# Substitutions in a two-helix minibinder against Bacillus subtilis YbfP

The target was the AraC/XylS-type helix-turn-helix domain of YbfP, an uncharacterized transcriptional regulator from Bacillus subtilis. The site was a long, mostly helical surface on which aliphatic, methionine and aromatic side chains lay among polar and charged groups.

Target sequence: QKTINWIESHLHEQISNEDIVNVSSFSKFHFHRIFQKEVGMSVASYIRLRRLANAAAALLYTDHRIIDIALYYQFESQEAFTRTFKKMYHMPPGAYRTF

Starting binder, 74 residues: SEKEAIKELKAAVKEFAEVQKEFDKAFALIEKTAKENGLSKEIKDAATDKVSKKQIKEFFKIQKKLNSAIAKLN

The predicted pose of the binder on its target:
Amino acid sequence: QKTINWIESHLHEQISNEDIVNVSSFSKFHFHRIFQKEVGMSVASYIRLRRLANAAAALLYTDHRIIDIALYYQFESQEAFTRTFKKMYHMPPGAYRTF
Amino acid sequence: SEKEAIKELKAAVKEFAEVQKEFDKAFALIEKTAKENGLSKEIKDAATDKVSKKQIKEFFKIQKKLNSAIAKLN
Repeated sequence: QKTINWIESHLHEQISNEDIVNVSSFSKFHFHRIFQKEVGMSVASYIRLRRLANAAAALLYTDHRIIDIALYYQFESQEAFTRTFKKMYHMPPGAYRTF
Repeated sequence: SEKEAIKELKAAVKEFAEVQKEFDKAFALIEKTAKENGLSKEIKDAATDKVSKKQIKEFFKIQKKLNSAIAKLN
């Protein structure tokens, strides 16, 4: 619970295994296993899902530039964001914003 | 309860995976059909747009469920 709330508030920052260990009070190995069991997906997949979903909302509800949204949610570049976004939404972020 | 909120989160995550798989298959079918039948760009794009509208609507519903479950954990 506490760890999920921490992840949700830190989607705009790098999240390391050490951060997860410190917040959860579990070893890295035990936390990943428990998270998969309780949530139904890996921690990494959950973070990617939530980052992409929040970025999609920002595309529709703000006028921030696509590159700024991508960097805010820790994508390495606008190009990396575009590839990941297309994979999930089957259209580039610019098209999504105007769709 | 906190346990019920986690149960809701898990259910929403499962629904997301199922919906994503369904729509990935729908987009793949459009591509296959267009290639095999030589569909015009216009027809392919219209079919793609229709599927995209449905996918976006379903993802918004699931995102609301995720946000609701997360709010209950606070």

Binder helix 1 ran from target Q1 past V39, M41 and L49 to M88 and H90. Helix 2 came back from target F99 and Y96, across Y89, A53 and R50, to I4 and N5. All structures and changes in binding described here were computed, and none was measured. Each mutant was made from, and compared with, the best design up to that point, called the working design.

## 1. D49H/Q63Y

D49H/Q63Y ranked far worse than the starting binder. On helix 2, D49 had rested against target F99, and Q63 against target A53. The mutant could not be placed reliably; tyrosine may have been too bulky beside that alanine, but its effect was not separated from that of the histidine.

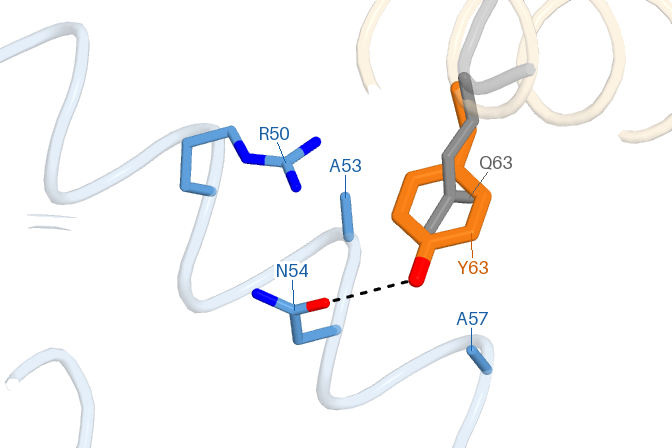
Q63Y beside target R50, A53, N54 and A57, with the old side chain in gray, the new one in orange and target residues in blue. Only one of the repeated predictions is pictured each time, with dashes for its possible hydrogen bonds; the text counts only contacts that most of the models share.

## 2. Q55V/N67F

Q55V/N67F was predicted to weaken binding greatly. Both helix 2 amides had made hydrogen bonds, Q55 to the backbone of target M88 and N67 to target R50. Neither hydrophobic side chain could supply such a bond, although the uncertain model left open which change mattered.

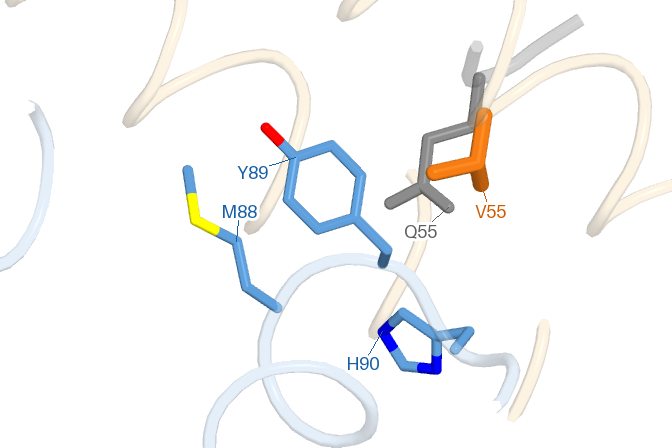
Q55V with target M88, Y89 and H90.

## 3. K10V/F16M

K10V/F16M underperformed badly in silico. On helix 1, K10 had hydrogen-bonded to the backbone of target K37 and lain against V39, while binder F16 touched target L49 and M88. No dependable pose emerged, perhaps because the lysine's reach and the flat ring were lost together.

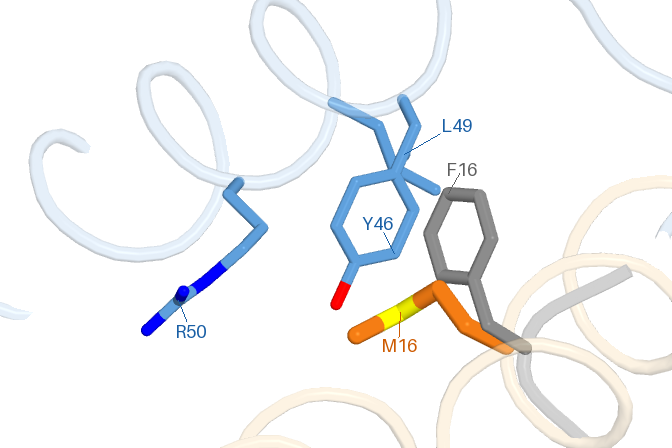
F16M with target Y46, L49 and R50, the old binder superimposed on the new pose.

## 4. Q63V

On its own, Q63V ranked far worse. The glutamine had lain over target A53, and with valine the binder's placement became uncertain. A β-branched, nonpolar residue is less at home in a helix, and probably also suited the nearby target R50 and N54 poorly.

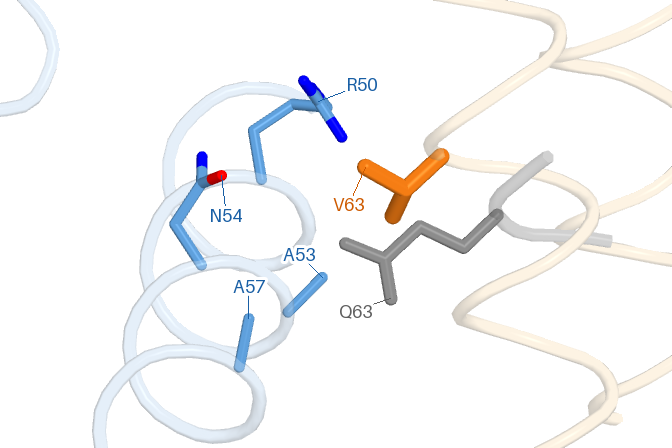
Q63V with target R50, A53, N54 and A57.

## 5. K53M

K53M was predicted to be very harmful. K53, on helix 2, had leaned on target F99, and the mutant gave no trustworthy arrangement. Methionine should be able to pack against a ring much as the lysine stem did, so the contacts did not explain the result.

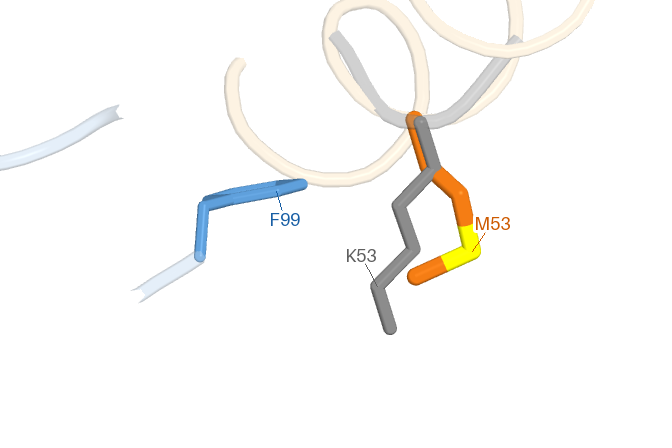
K53M with target F99.

## 6. F16R/S52N/Q55L

F16R/S52N/Q55L ranked about level with the starting binder, which remained the working design. R16 kept target L49 but lost M88, while binder N52 reached target M91 as well as F99. L55 exchanged the bond to the target M88 backbone for contact with Y89. Elsewhere, binder Q20 picked up a bond to that backbone, but F59 and F60 lost target M88 and L60, respectively. Gains and losses may have cancelled.

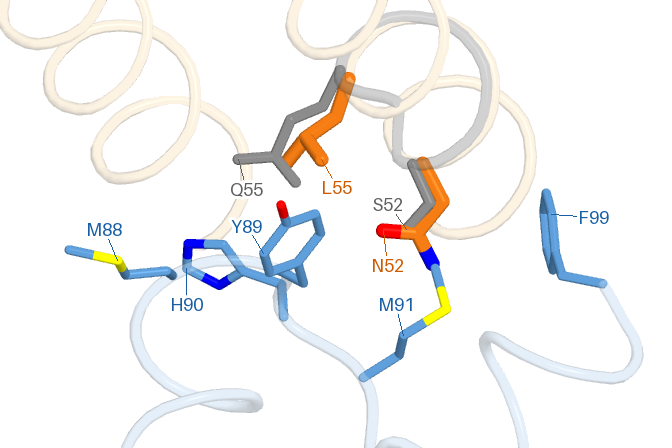
S52N and Q55L with target M88, Y89, H90, M91 and F99.

## 7. F16H/F27Y/L66F

F16H/F27Y/L66F was predicted to strengthen binding and became the working design. On helix 1, H16 retained target L49 and M88, and Y27 stayed against target H90. On helix 2, L66 had only grazed target L49 and R50, whereas the larger F66 packed against both. Binder L9 also gained target I4 and Y46, and Q20 bonded to the target M88 backbone. Better filling at position 66 was a plausible cause, but no substitution was tested alone.

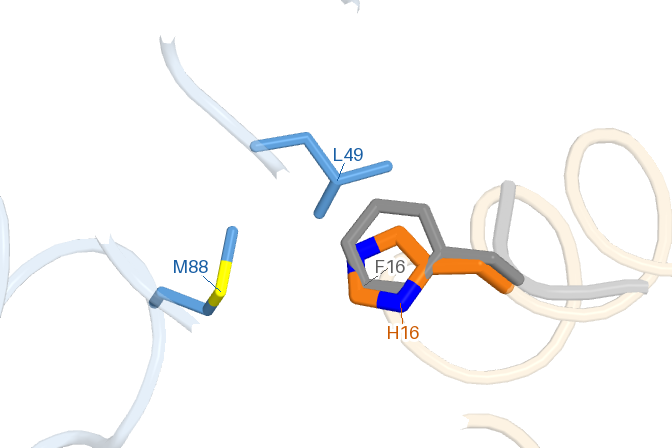
F16H with target L49 and M88.

## 8. Q20V/F59A/Q63N

Q20V/F59A/Q63N was expected to hurt severely. In the working design, Q20 had bonded to the target M88 backbone, F59 had covered target M88 and Y89, and Q63 had bonded to target R50. The mutant's pose was unreliable. Removing the ring at 59 could have left a hydrophobic gap, though either of the other changes might have contributed.

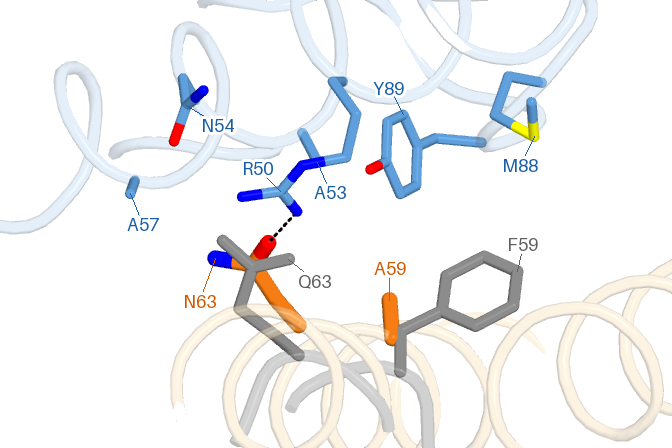
Q63N and F59A with target R50, A53, N54, A57, M88 and Y89.

## 9. Y27H/I56L/I70Y

Y27H/I56L/I70Y ranked far below the working design. It altered widely spaced contacts: Y27 with target H90, I56 with target Y96 and F99, and I70 with target E8. Even leucine for isoleucine changes the shape offered to aromatic rings, but without a credible model the loss could not be localized.

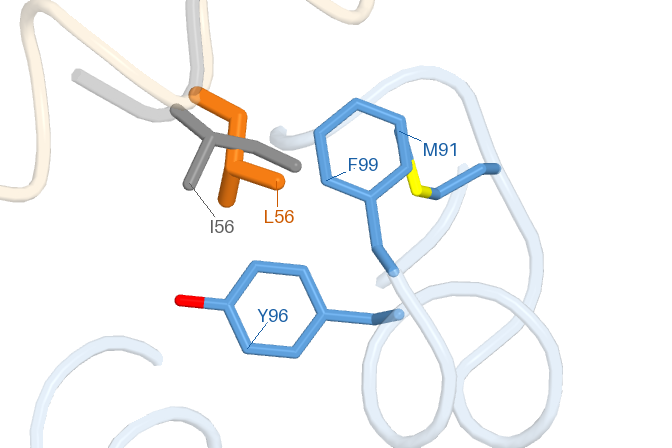
I56L with target M91, Y96 and F99.

## 10. L73Q

L73Q was predicted to be harmless, with no gain, and was not kept. Near the end of helix 2, the leucine had touched target Q1 and I4 while its backbone bonded to target N5. Glutamine gave up I4 but hydrogen-bonded to N5 and the Q1 backbone, suggesting that this edge accepted polar contacts in place of hydrophobic ones.

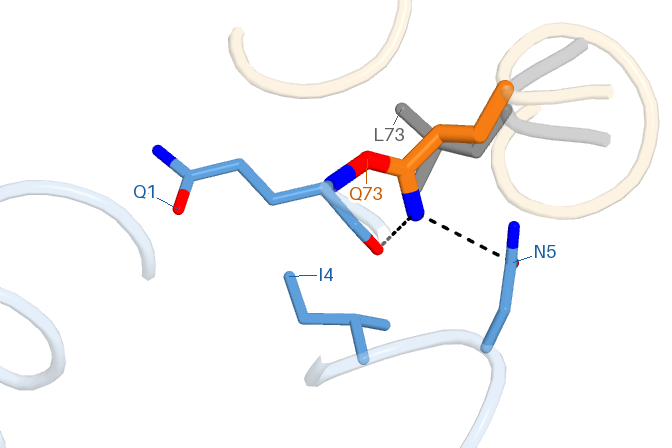
L73Q with target Q1, I4 and N5.

## 11. Q20W/Y27A

For Q20W/Y27A, the prediction was much weaker binding. Q20 had bonded to and lain against target M88, and Y27 had met target H90. The new contacts could not be assigned with confidence. Crowding by tryptophan, loss of the ring at 27, or both could have been responsible.

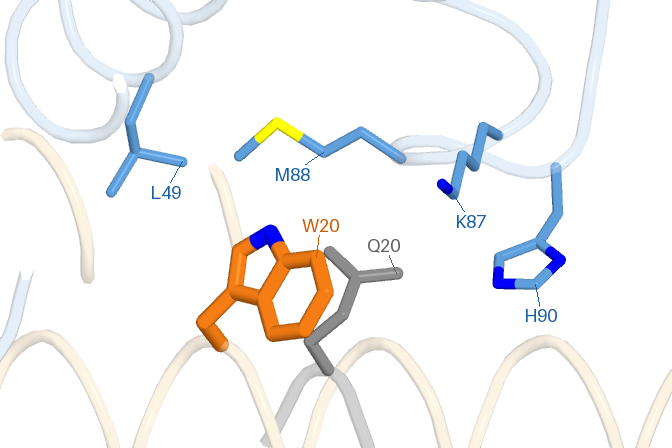
Q20W with target L49, K87, M88 and H90.

## 12. D49Y/K53W

D49Y/K53W underperformed slightly in silico. Y49 only brushed target F99, as the aspartate had, and W53 lay against it like the lysine, so the larger rings apparently added little. Binder D24 gained target H90, and binder E2 moved from target Q1 to a salt bridge with target K2. The small cost may have reflected L9 losing target Y46 and K10 losing its bond to target K37.

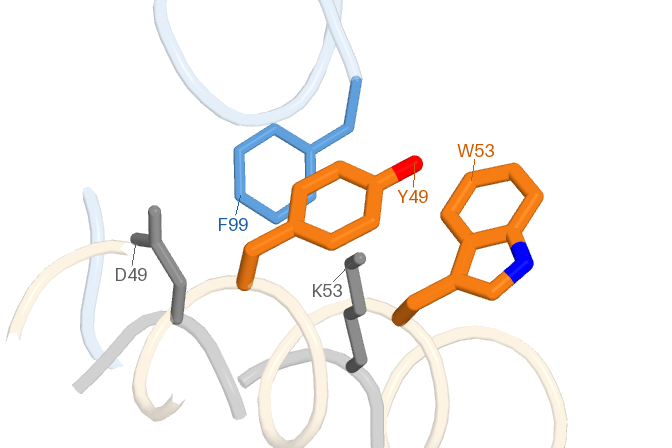
K53W and D49Y with target F99.

## 13. E2N/Q63D

E2N/Q63D left the ranking essentially unchanged and was not adopted. N2, at the start of helix 1, still touched target Q1. D63 lost the hydrogen bond to target R50 and scarcely reached it or A53, while binder F66 lost target L49 and N74 its bond to target N5. Attraction between the carboxylate and the arginine may have compensated.

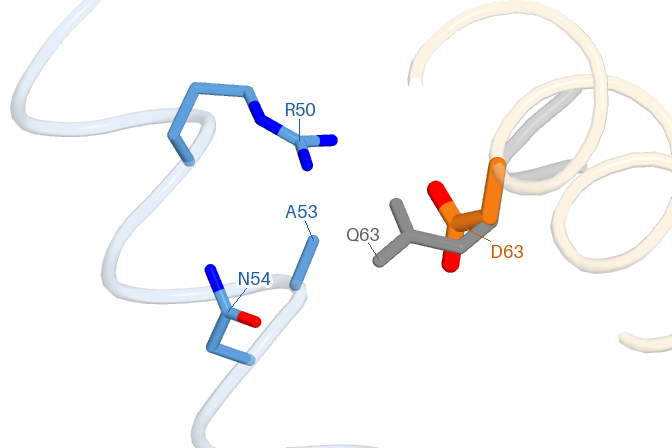
Q63D with target R50, A53 and N54.

## 14. H16N

The single substitution H16N ranked far worse. Histidine had spanned target L49 and M88, but asparagine reached only L49. Contacts shifted along helix 1, where I6, L9 and K10 lost target E38, Y46 and K37, respectively, despite a few gains elsewhere. Arginine had also lost M88 in mutant 6 without a net penalty, so asparagine's small size and the wider rearrangement seemed likelier causes than that contact alone.

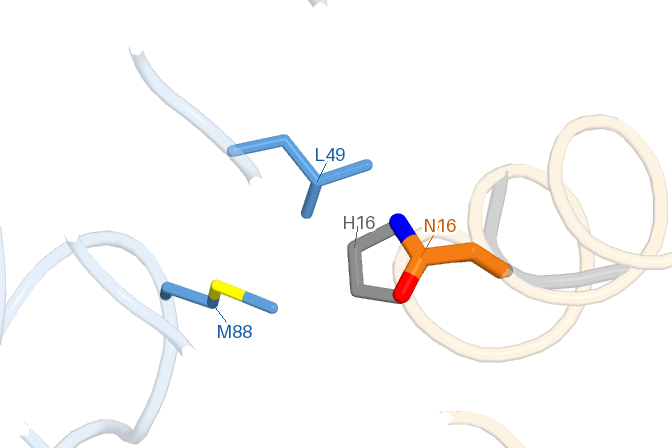
H16N with target L49 and M88.

## 15. Q20T/S52N

Q20T/S52N was predicted to be neutral, and the working design stood. T20 lost the backbone bond to target M88 and hardly met that residue, while N52 again added target M91 to F99. Binder Q55 moved its hydrogen bond from the target M88 backbone to that of Y89, and binder F59 lost M88. The new contacts may have offset the looser hold on that methionine.

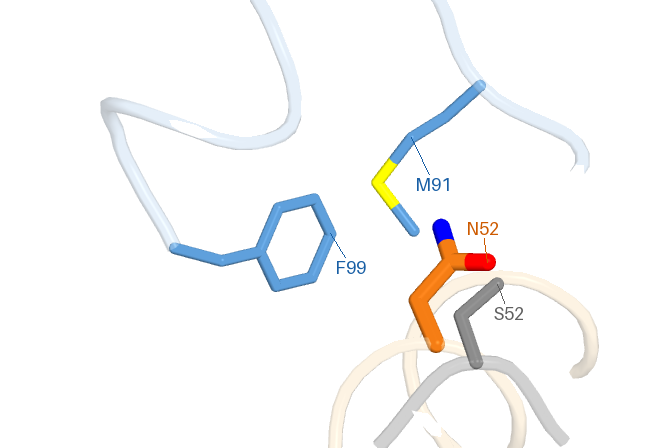
S52N with target M91 and F99.

## 16. Y27I/I70N

Y27I/I70N was expected to hurt a great deal. It removed the ring that had met target H90 and put a small amide where I70 had rested against target E8. The complex was too uncertain to interpret. Both positions had also changed in mutant 9, so their contributions remained entangled.

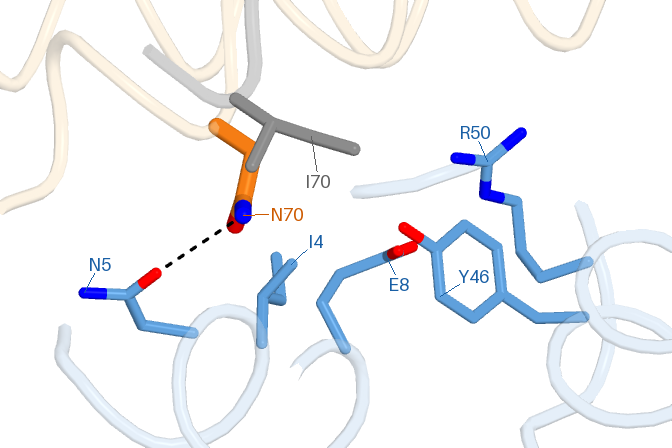
I70N with target I4, N5, E8, Y46 and R50.

## 17. Q55L

Q55L alone ranked slightly better and was carried forward. Leucine gave up the hydrogen bond to the target M88 backbone and settled against target Y89, while binder V13 gained target G40. Covering the tyrosine ring was apparently worth a little more than the bond. The valine in mutant 2 may have lacked the reach, or N67F may have caused that loss.

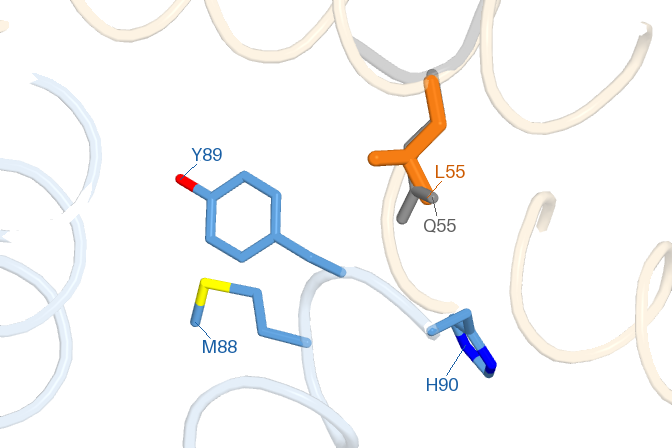
Q55L with target M88, Y89 and H90.

## 18. Q20V/F60V

Q20V/F60V outperformed the working design in silico and replaced it. V20 stayed against target M88 without the hydrogen bond. Position 60 remained marginal, with phenylalanine skimming target Y61 and valine skimming L60 and Y61. Binder V13, I56 and Q63 gained target Y46, M91 and a bond to N54, respectively, while V13 lost target G40, F59 lost target M88 and N67 lost its bond to target R50.

The smaller side chains may have let the helices settle differently, though neither could be credited alone. The result also suggested that Q20V had not been the main problem in mutant 8.

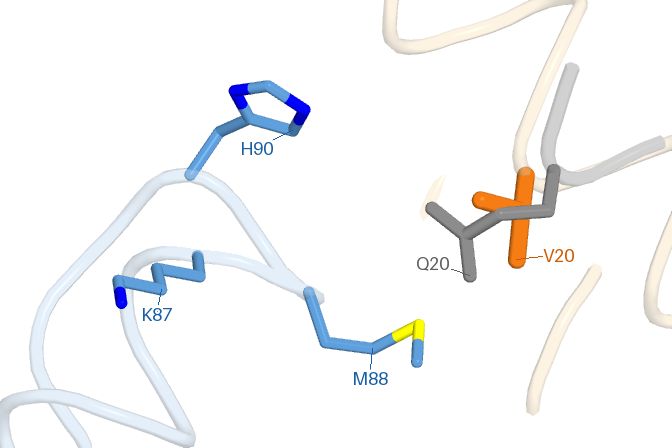
Q20V with target K87, M88 and H90.

## 19. V13M/F59W/N74S

V13M/F59W/N74S was predicted to weaken binding sharply. V13 had fitted against target M41 and Y46, and F59 against target Y89, while the terminal N74 made only glancing contact with target N5. Enlarging two packed side chains may have overfilled the interface, but the pose was too doubtful to confirm this.

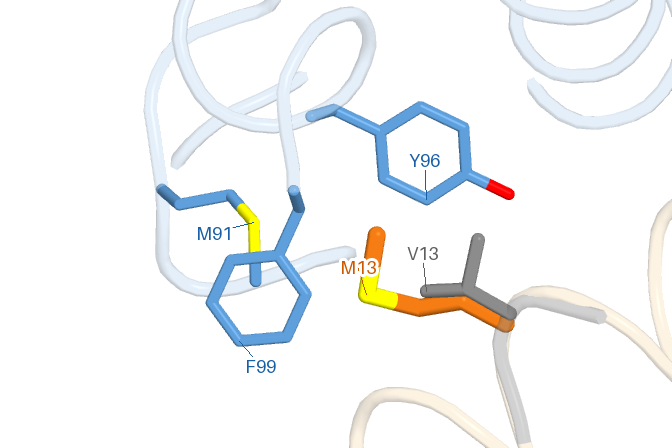
V13M with target M91, Y96 and F99, the old binder superimposed on the new pose.

## The final design and what the target favored

The best design was mutant 18, which carried F16H/Q20V/F27Y/Q55L/F60V/L66F relative to the starting binder. It ranked far better than the start, and its interface was predicted with confidence.

Final sequence: SEKEAIKELKAAVKEHAEVVKEFDKAYALIEKTAKENGLSKEIKDAATDKVSKKLIKEFVKIQKKFNSAIAKLN

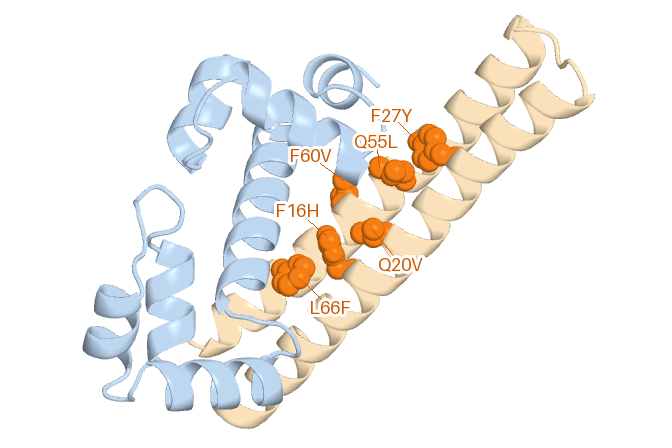
The whole final complex, with the target in pale blue, the binder in pale orange and side chains that differ from the start as orange spheres.

The predictions favored a long, closely fitted and mostly hydrophobic face. On binder helix 1, this meant aliphatic L9 and V13 against target V39, M41 and Y46, a ring at 16 spanning target L49 and M88, a compact residue at 20, and an aromatic at 27 beside target H90. On helix 2, it meant leucine at 55 and phenylalanine at 59 over target Y89, isoleucine at 56 among target M91, Y96 and F99, and phenylalanine at 66 against target L49 and R50. Most of these preferences rested on modelled contacts or combined substitutions.

Among the binder's polar residues, the predictions favored keeping lysine at 53 and glutamine at 63, the latter bonded to target R50 and N54, although aspartate was tolerated there. Positions 2, 52 and 73 accepted polar alternatives. The clearest things to avoid were asparagine at 16, methionine at 53 and valine at 63, each predicted to be very harmful alone. With less certainty, the predictions also disfavored resizing F59, replacing I70, or removing the six-membered ring at 27.